Substitutions in a minibinder against a PemK/MazF family toxin

Target, a type II toxin-antitoxin system PemK/MazF family toxin from Actinomycetota: MVTTPRRGEVWWGELPDVGRRPFLVMTRDAAIPVLNAVLAAPITRTVRMIPTELRLGPEDGMPTECAASFDNLRVVPKTHLVRRECILGPARLVEACEVMRIAVDC

Starting design, a 73-residue minibinder: NEKELRKQIDKVFDEVAAIVEEVEAGADKKETLAKAKQAERRAKSLAKQVEGSDKDQLEWILARLEGLKRELQ

Here is the predicted structure of the unmutated complex.
């Protein structure tokens, strides 16, 4: 079974320095097939209530309240994404873009 | 050691993913609740033995199990 991440999906990533944690994929869909890695925001259960976090919860398909941290955007190799957790709806992905724009000062 | 504990954490992660699939497929609630409680016990035991990102992963697993238990009761 071939699994390819898409923009707006939350995937568990397995990284040598941090183990398994969820990542919100932000790379545009057109680029994902030709890239070795995707740009993603790590998700933590600690919610800091700051403008560079996107709050997520069970309504999004997450197991608990949590936050995607756009201050900690990172590149994640596609081969390190192990299991999809959920897919954000279009309105939530628009919110994610707004948070990302704040984090990168655009 | 850390390698062995990480393998056990990965096993619990996969067990919980399978439980989620069983619930979605309409599996018997009593049997599935028992599996979730077993996985919870293992995850709690492992969480006492690890720190850092391994412990954080187990806390995610425990959060999912709490949600499953609420659904299955």
């Amino acid at each position: 079974m071939v699994t390819t991440p898409r923009r707006g999906e939350v995937w568990w990533g397995e990284l040598p320095d941090v183990g398994r944690r969820p990542f919100l994929v932000m790379t545009r869909d057109a680029a994902i097939p030709v890239l070795n890695a995707v740009l993603a925001a790590p998700i933590t259960r600690t919610v800091r209530m700051i403008p560079t976090e996107l709050r997520l919860g069970p309504e999004d398909g997450m197991p608990t309240e949590c936050a995607a941290s756009f201050d900690n955007l990172r590149v994640v190799p596609k081969t390190h994404l192990v299991r999809r957790e959920c897919i954000l709806g279009p309105a939530r992905l628009v919110e994610a873009c707004e948070v990302m724009r704040i984090a990168v000062d655009c | 050691n850390e390698k062995e504990l990480r393998k056990q954490i990965d096993k619990v992660f996969d067990e919980v993913a399978a439980i989620v699939e069983e619930v979605e497929a309409g599996a018997d609630k009593k049997e599935t609740l028992a599996k979730a409680k077993q996985a919870e016990r293992r995850a709690k035991s492992l969480a006492k033995q690890v720190e850092g990102s391994d412990k954080d992963q187990l806390e995610w697993i425990l959060a999912r199990l709490e949600g499953l238990k609420r659904e299955l009761q």

The site on the target combines strand residues, including W12, R20, R21, P22, R83 and E85, with loop residues R45 and G61 to T64. The binder meets it with helix 1, which carries D10, F13, D14 and A17, and helix 3, which carries D56, Q57, E59, W60, A63 and R64. Binder W60 lies against target W12, P22, I43 to R45, M62, P63 and C66. All structures and binding outcomes here are computed, and none has been checked by experiment.

In the first mutant, D56->N, predicted affinity declines from that of the starting design. Binder D56, on helix 3, forms a salt bridge with target R45. Asparagine has almost the same shape but no charge, and the mutant yields no reliable model of the complex. Its contacts are therefore unknown, although losing the charge opposite an arginine is a reasonable explanation. D56 is retained.

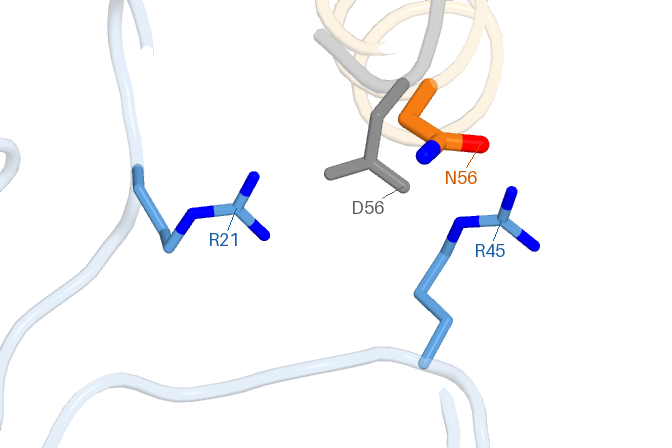
Binder D56->N beside target R21 and R45, with the old side chain in gray, the new one in orange and target residues in blue. Each close-up shows one of several predicted models, with close polar atoms joined by dashes; some don't hold up in repeat predictions, and the text doesn't count them.

D56->I renders the binder less potent in the prediction than the starting design. Isoleucine puts a branched hydrocarbon where the aspartate paired with target R45, and it can neither balance the charge nor accept a hydrogen bond. Again the binder cannot be placed on the target with confidence, and the starting design stands.

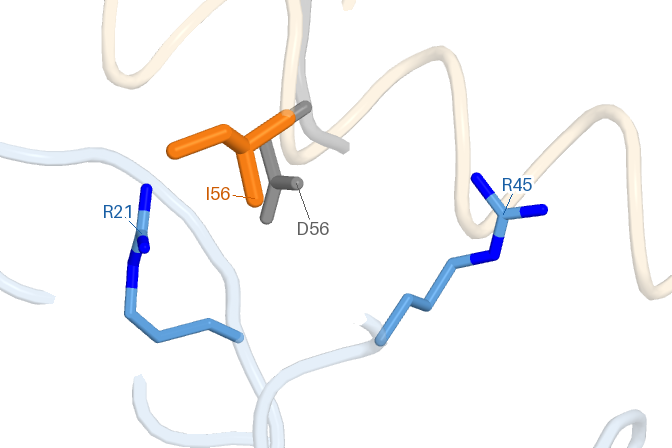
Binder D56->I with target R21 and R45.

With D10->N, the binder is predicted to bind far more tightly than the starting design. Binder D10, on helix 1, rests against target R20 and forms a salt bridge with it, but also lies close to the negative charge of target E14. Asparagine gives up the salt bridge, stays against R20 and makes a hydrogen bond to E14. Binder D56 also gains a second salt bridge, with target R21. Relief of the repulsion from E14 probably outweighs the lost ion pair. This mutant becomes the best design so far.

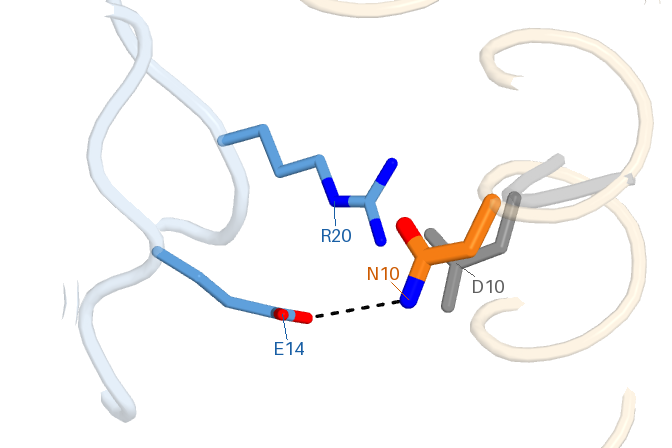
Binder D10->N with target E14 and R20.

The N10->L mutant is expected to bind much less tightly than the best design so far. Leucine is similar in size to asparagine and still touches target R20, but it cannot make the hydrogen bond to target E14. A new contact between binder Q57 and target G19 does not make up the difference. The comparison suggests that position 10 needs a polar group as well as neutrality, and N10 stays.

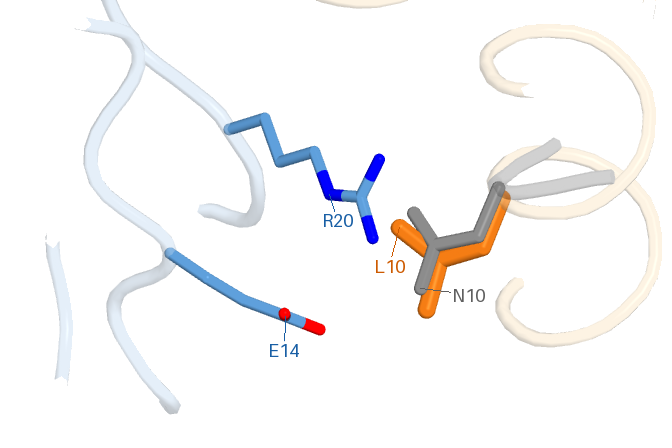
Binder N10->L with target E14 and R20.

For R6->F, predicted affinity falls steeply from the best design so far. Binder R6, on helix 1, only grazes target L15, P16, V18 and G19, whereas phenylalanine settles against G19. These contacts do not account for so large a loss. An aromatic ring may be poorly suited to this edge of the interface, and R6 is kept.

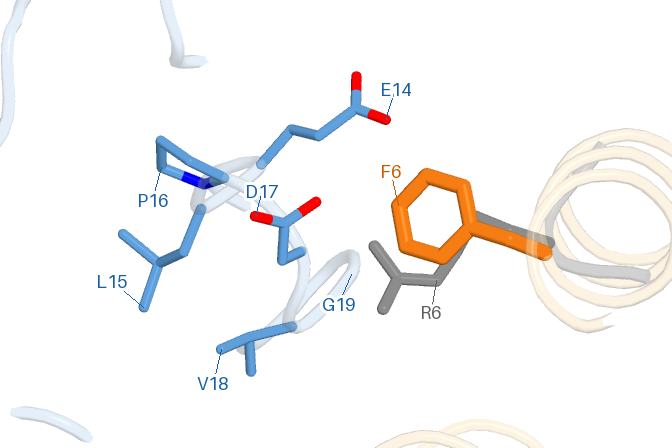
Binder R6->F with target residues E14 through G19.

D56->S makes the binder a weaker predicted partner than the best design so far. Binder D56 now bridges both R21 and R45 of the target, while the short, neutral serine hardly reaches R45. Binder E59 takes up a salt bridge with R45, but this does not restore the predicted binding. Together with the asparagine and isoleucine results, this points to a need for negative charge at position 56, so the aspartate remains.

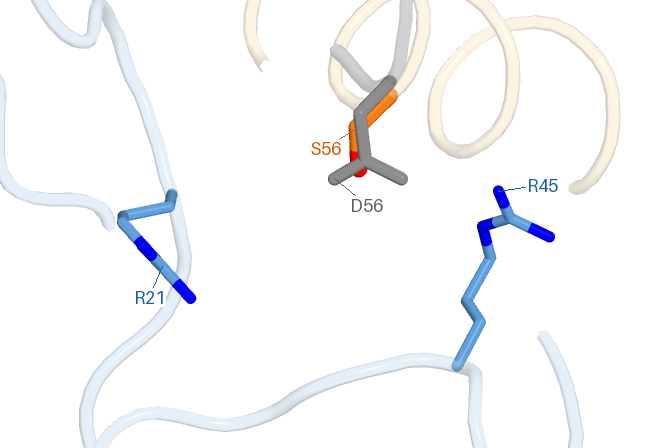
Binder D56->S with target R21 and R45.

With N10->Q, the modelled binder holds the target far less tightly than the best design so far. Glutamine offers the same amide as asparagine on a side chain one carbon longer. It keeps contact with target R20 but loses the hydrogen bond to target E14, and on helix 3 binder R64 comes away from target P63. The position of the amide evidently matters as much as its presence. N10 is retained.

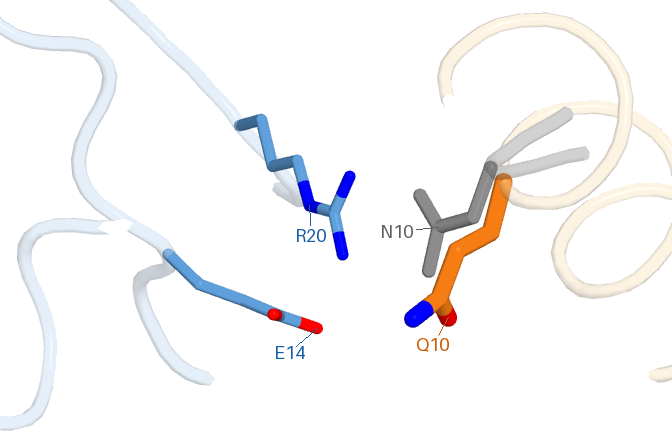
Binder N10->Q with target E14 and R20.

The F13->W mutant binds much more weakly in the prediction than the best design so far. Binder F13, on helix 1, sits against target W12, R20 and R83, and tryptophan keeps only W12 and R20. Its helix 1 neighbors suffer too: N10 loses contact with target R20, D14 loses its salt bridge to R20, and A17 leaves target R83. Binder Q57 gains a contact with target G19. The larger ring probably pushes helix 1 out of position, and F13 stays.

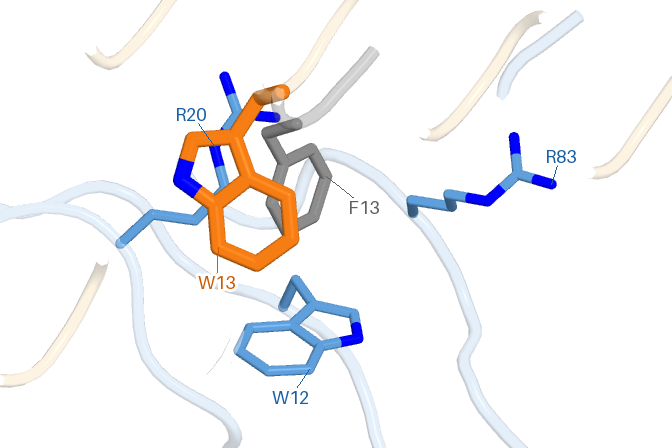
Binder F13->W with target W12, R20 and R83.

For D14->P, computed affinity drops far below that of the best design so far. Binder D14 forms a salt bridge with target R20, and the proline mutant gives no dependable bound structure. Proline removes the charge and also lacks the backbone NH that a helix needs. Distortion of helix 1 is a likely cause, so the result says little about the salt bridge itself. D14 is kept.

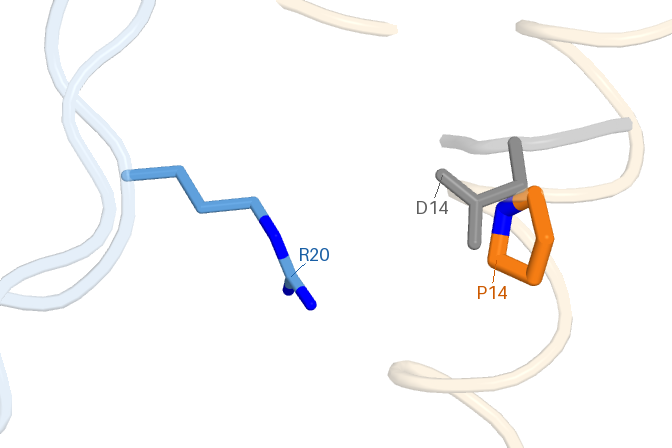
Binder D14->P with target R20.

R64->I leaves the binder less potent, by prediction, than the best design so far. Binder R64, on helix 3, lies along target P63 and forms a salt bridge with target E85. Isoleucine preserves the contact with P63 but has no charge to offer E85. Nonpolar contact alone appears insufficient here, and the arginine remains.

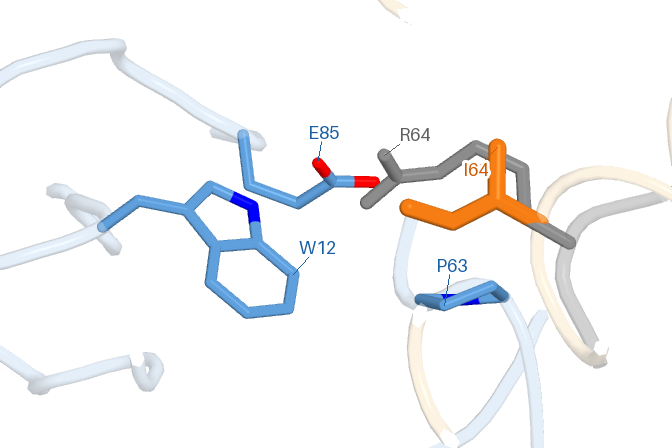
Binder R64->I with target W12, P63 and E85.

With F13->I, the binder is expected to bind far less tightly than the best design so far. The phenylalanine ring spans target W12, R20 and R83, while the isoleucine mutant has no trustworthy placement on the target. Isoleucine is hydrophobic, but it is shorter and has no flat face to lay against tryptophan and arginine. Since tryptophan also fares poorly, this position seems to select for size and shape. F13 is retained.

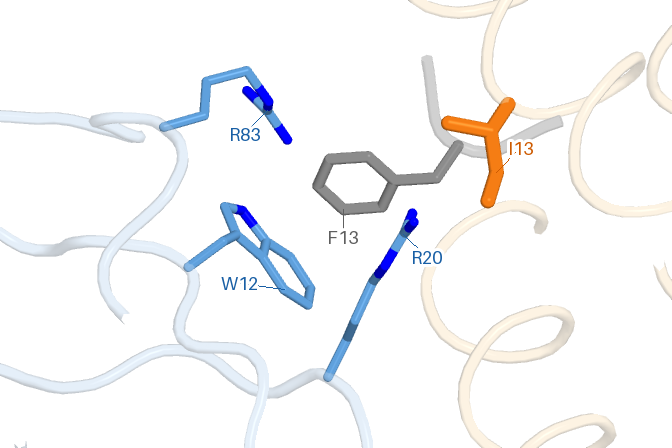
Binder F13->I with target W12, R20 and R83.

The Q57->E mutant is predicted to bind more tightly than the best design so far. Binder Q57, on helix 3, rests against target R20. Glutamate keeps that contact, adds a salt bridge to R20 and also touches target W12. The surrounding network rearranges: binder N10 trades its hydrogen bond to target E14 and its packing against R20 for a hydrogen bond to R20, and binder D14 loses its salt bridge to R20. Binder R64 gains a hydrogen bond to the backbone of target G61, while binder R6 ends up near the like charge of R20. On balance, position 57 appears to be a favorable place from which to pair an acid with R20. E57 joins N10 in the best design so far.

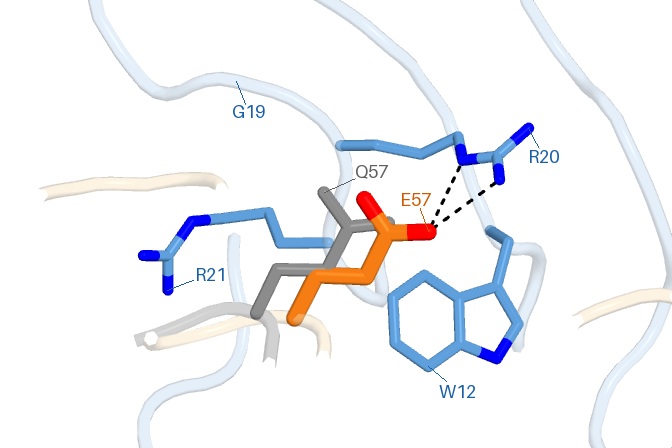
Binder Q57->E with target W12, G19, R20 and R21.

For E59->Q, predicted affinity is about level with the best design so far. Binder E59, on helix 3, leans on target R45 without forming a salt bridge, and glutamine does the same. The charge here seems dispensable, perhaps because binder D56 already pairs with R45. The substitution is not carried forward.

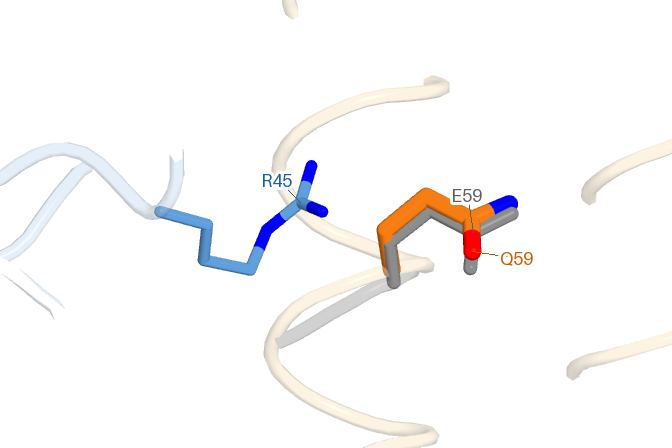
Binder E59->Q with target R45.

N10->W renders the binder far less potent in the model than the best design so far. The hydrogen bond from binder N10 to target R20 gives way to a bulky ring lying against target E14 and R20. Binder S53 gains contact with target V18 and a hydrogen bond to its backbone, and binder R6 is no longer near R20. However, binder D56 loses its salt bridge to target R21, and binder E57 loses contact with target W12. As with leucine and glutamine, touching R20 does not seem to replace a well-placed hydrogen bond, and N10 stays.

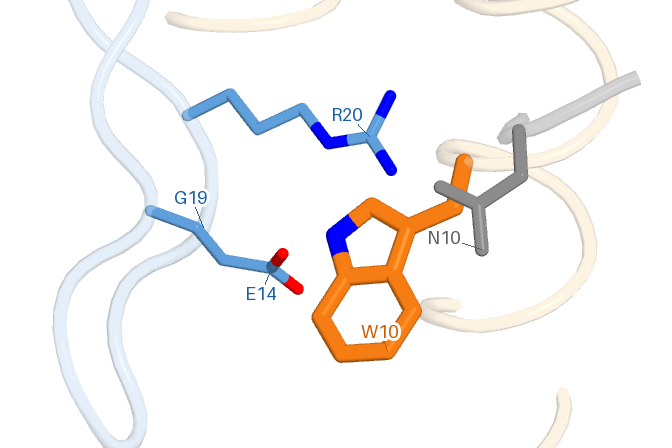
Binder N10->W with target E14, G19 and R20.

With R64->M, the binder is predicted to bind less tightly than the best design so far. Methionine keeps the contact with target P63 and adds one with target W12, but forfeits both the salt bridge to target E85 and the hydrogen bond to the G61 backbone. Binder F13 also loses contact with target R83, and binder E57 with W12. As with isoleucine, the missing charged tip is the likely cause. R64 is kept.

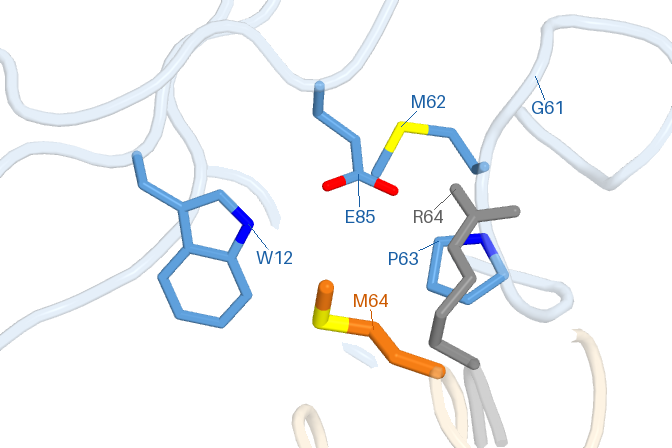
Binder R64->M with target W12, G61, M62, P63 and E85.

The A17->G mutant is expected to bind more tightly than the best design so far. Binder A17, on helix 1, presses its methyl group against target R83, whereas glycine makes only marginal contact. On helix 3, binder A63 gains a contact with target P63. Glycine usually costs helix stability, and the contacts do not fully explain the gain. Removing the methyl may let the binder seat slightly closer. G17 is carried forward with N10 and E57.

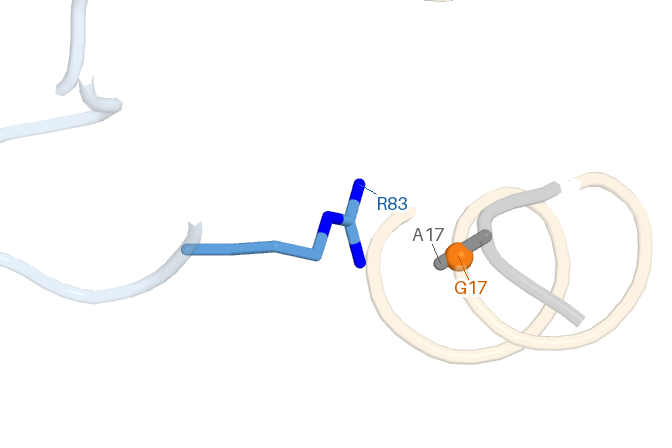
Binder A17->G with target R83.

For R64->M, now made in the design carrying G17, predicted affinity declines from the best design so far. Methionine again touches target W12 and P63 in place of the arginine's bonds to target E85 and G61, and binder E57 again loses W12. Binder F13 keeps its contact with target R83 this time, which points to the lost polar bonds as the more likely shared cause. R64 remains.

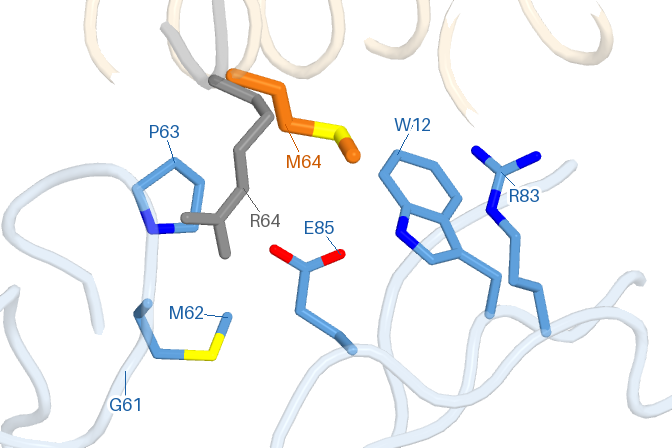
Binder R64->M with target W12, G61, M62, P63, R83 and E85.

The best design overall carries D10->N + A17->G + Q57->E: NEKELRKQINKVFDEVGAIVEEVEAGADKKETLAKAKQAERRAKSLAKQVEGSDKDELEWILARLEGLKRELQ

It is predicted to bind far more tightly than the starting design, and its interface is modelled with confidence. In that model, binder F13 lies against target W12, R20, V82 and R83 and makes a backbone hydrogen bond with R83.

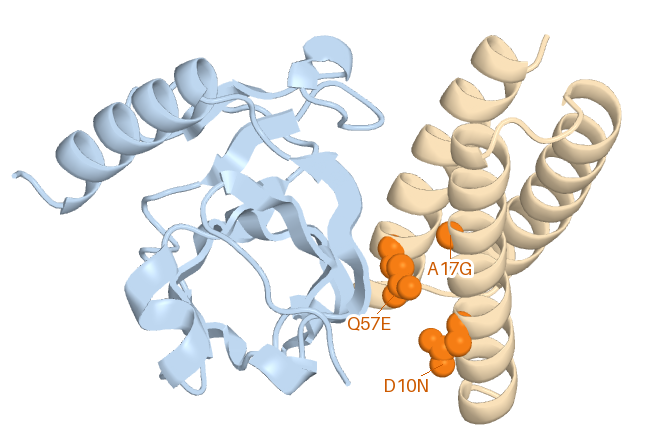
The whole final complex, with the target in pale blue, the binder in pale orange and the positions that differ from the start as orange spheres.

Against this target, the predictions favor an aromatic core surrounded by accurately placed polar side chains. Binder W60 has the broadest contacts, across target W12, P22, I43 to R45, M62, P63 and C66, although it is never substituted and its contribution is untested. Position 13 favors phenylalanine over both tryptophan and isoleucine. Around this core, the predictions favor aspartate at binder position 56 for target R21 and R45, glutamate at 57 for target R20, and arginine at 64 for target E85 and the G61 backbone. Position 10, near target E14 and R20, does best with the short neutral amide of asparagine. Position 17 prefers glycine to alanine opposite target R83, and position 59 accepts either glutamate or glutamine. The changes to avoid, by these predictions, are an acidic, longer or hydrophobic side chain at 10, an uncharged one at 56 or 64, phenylalanine at 6, and proline at 14 within helix 1.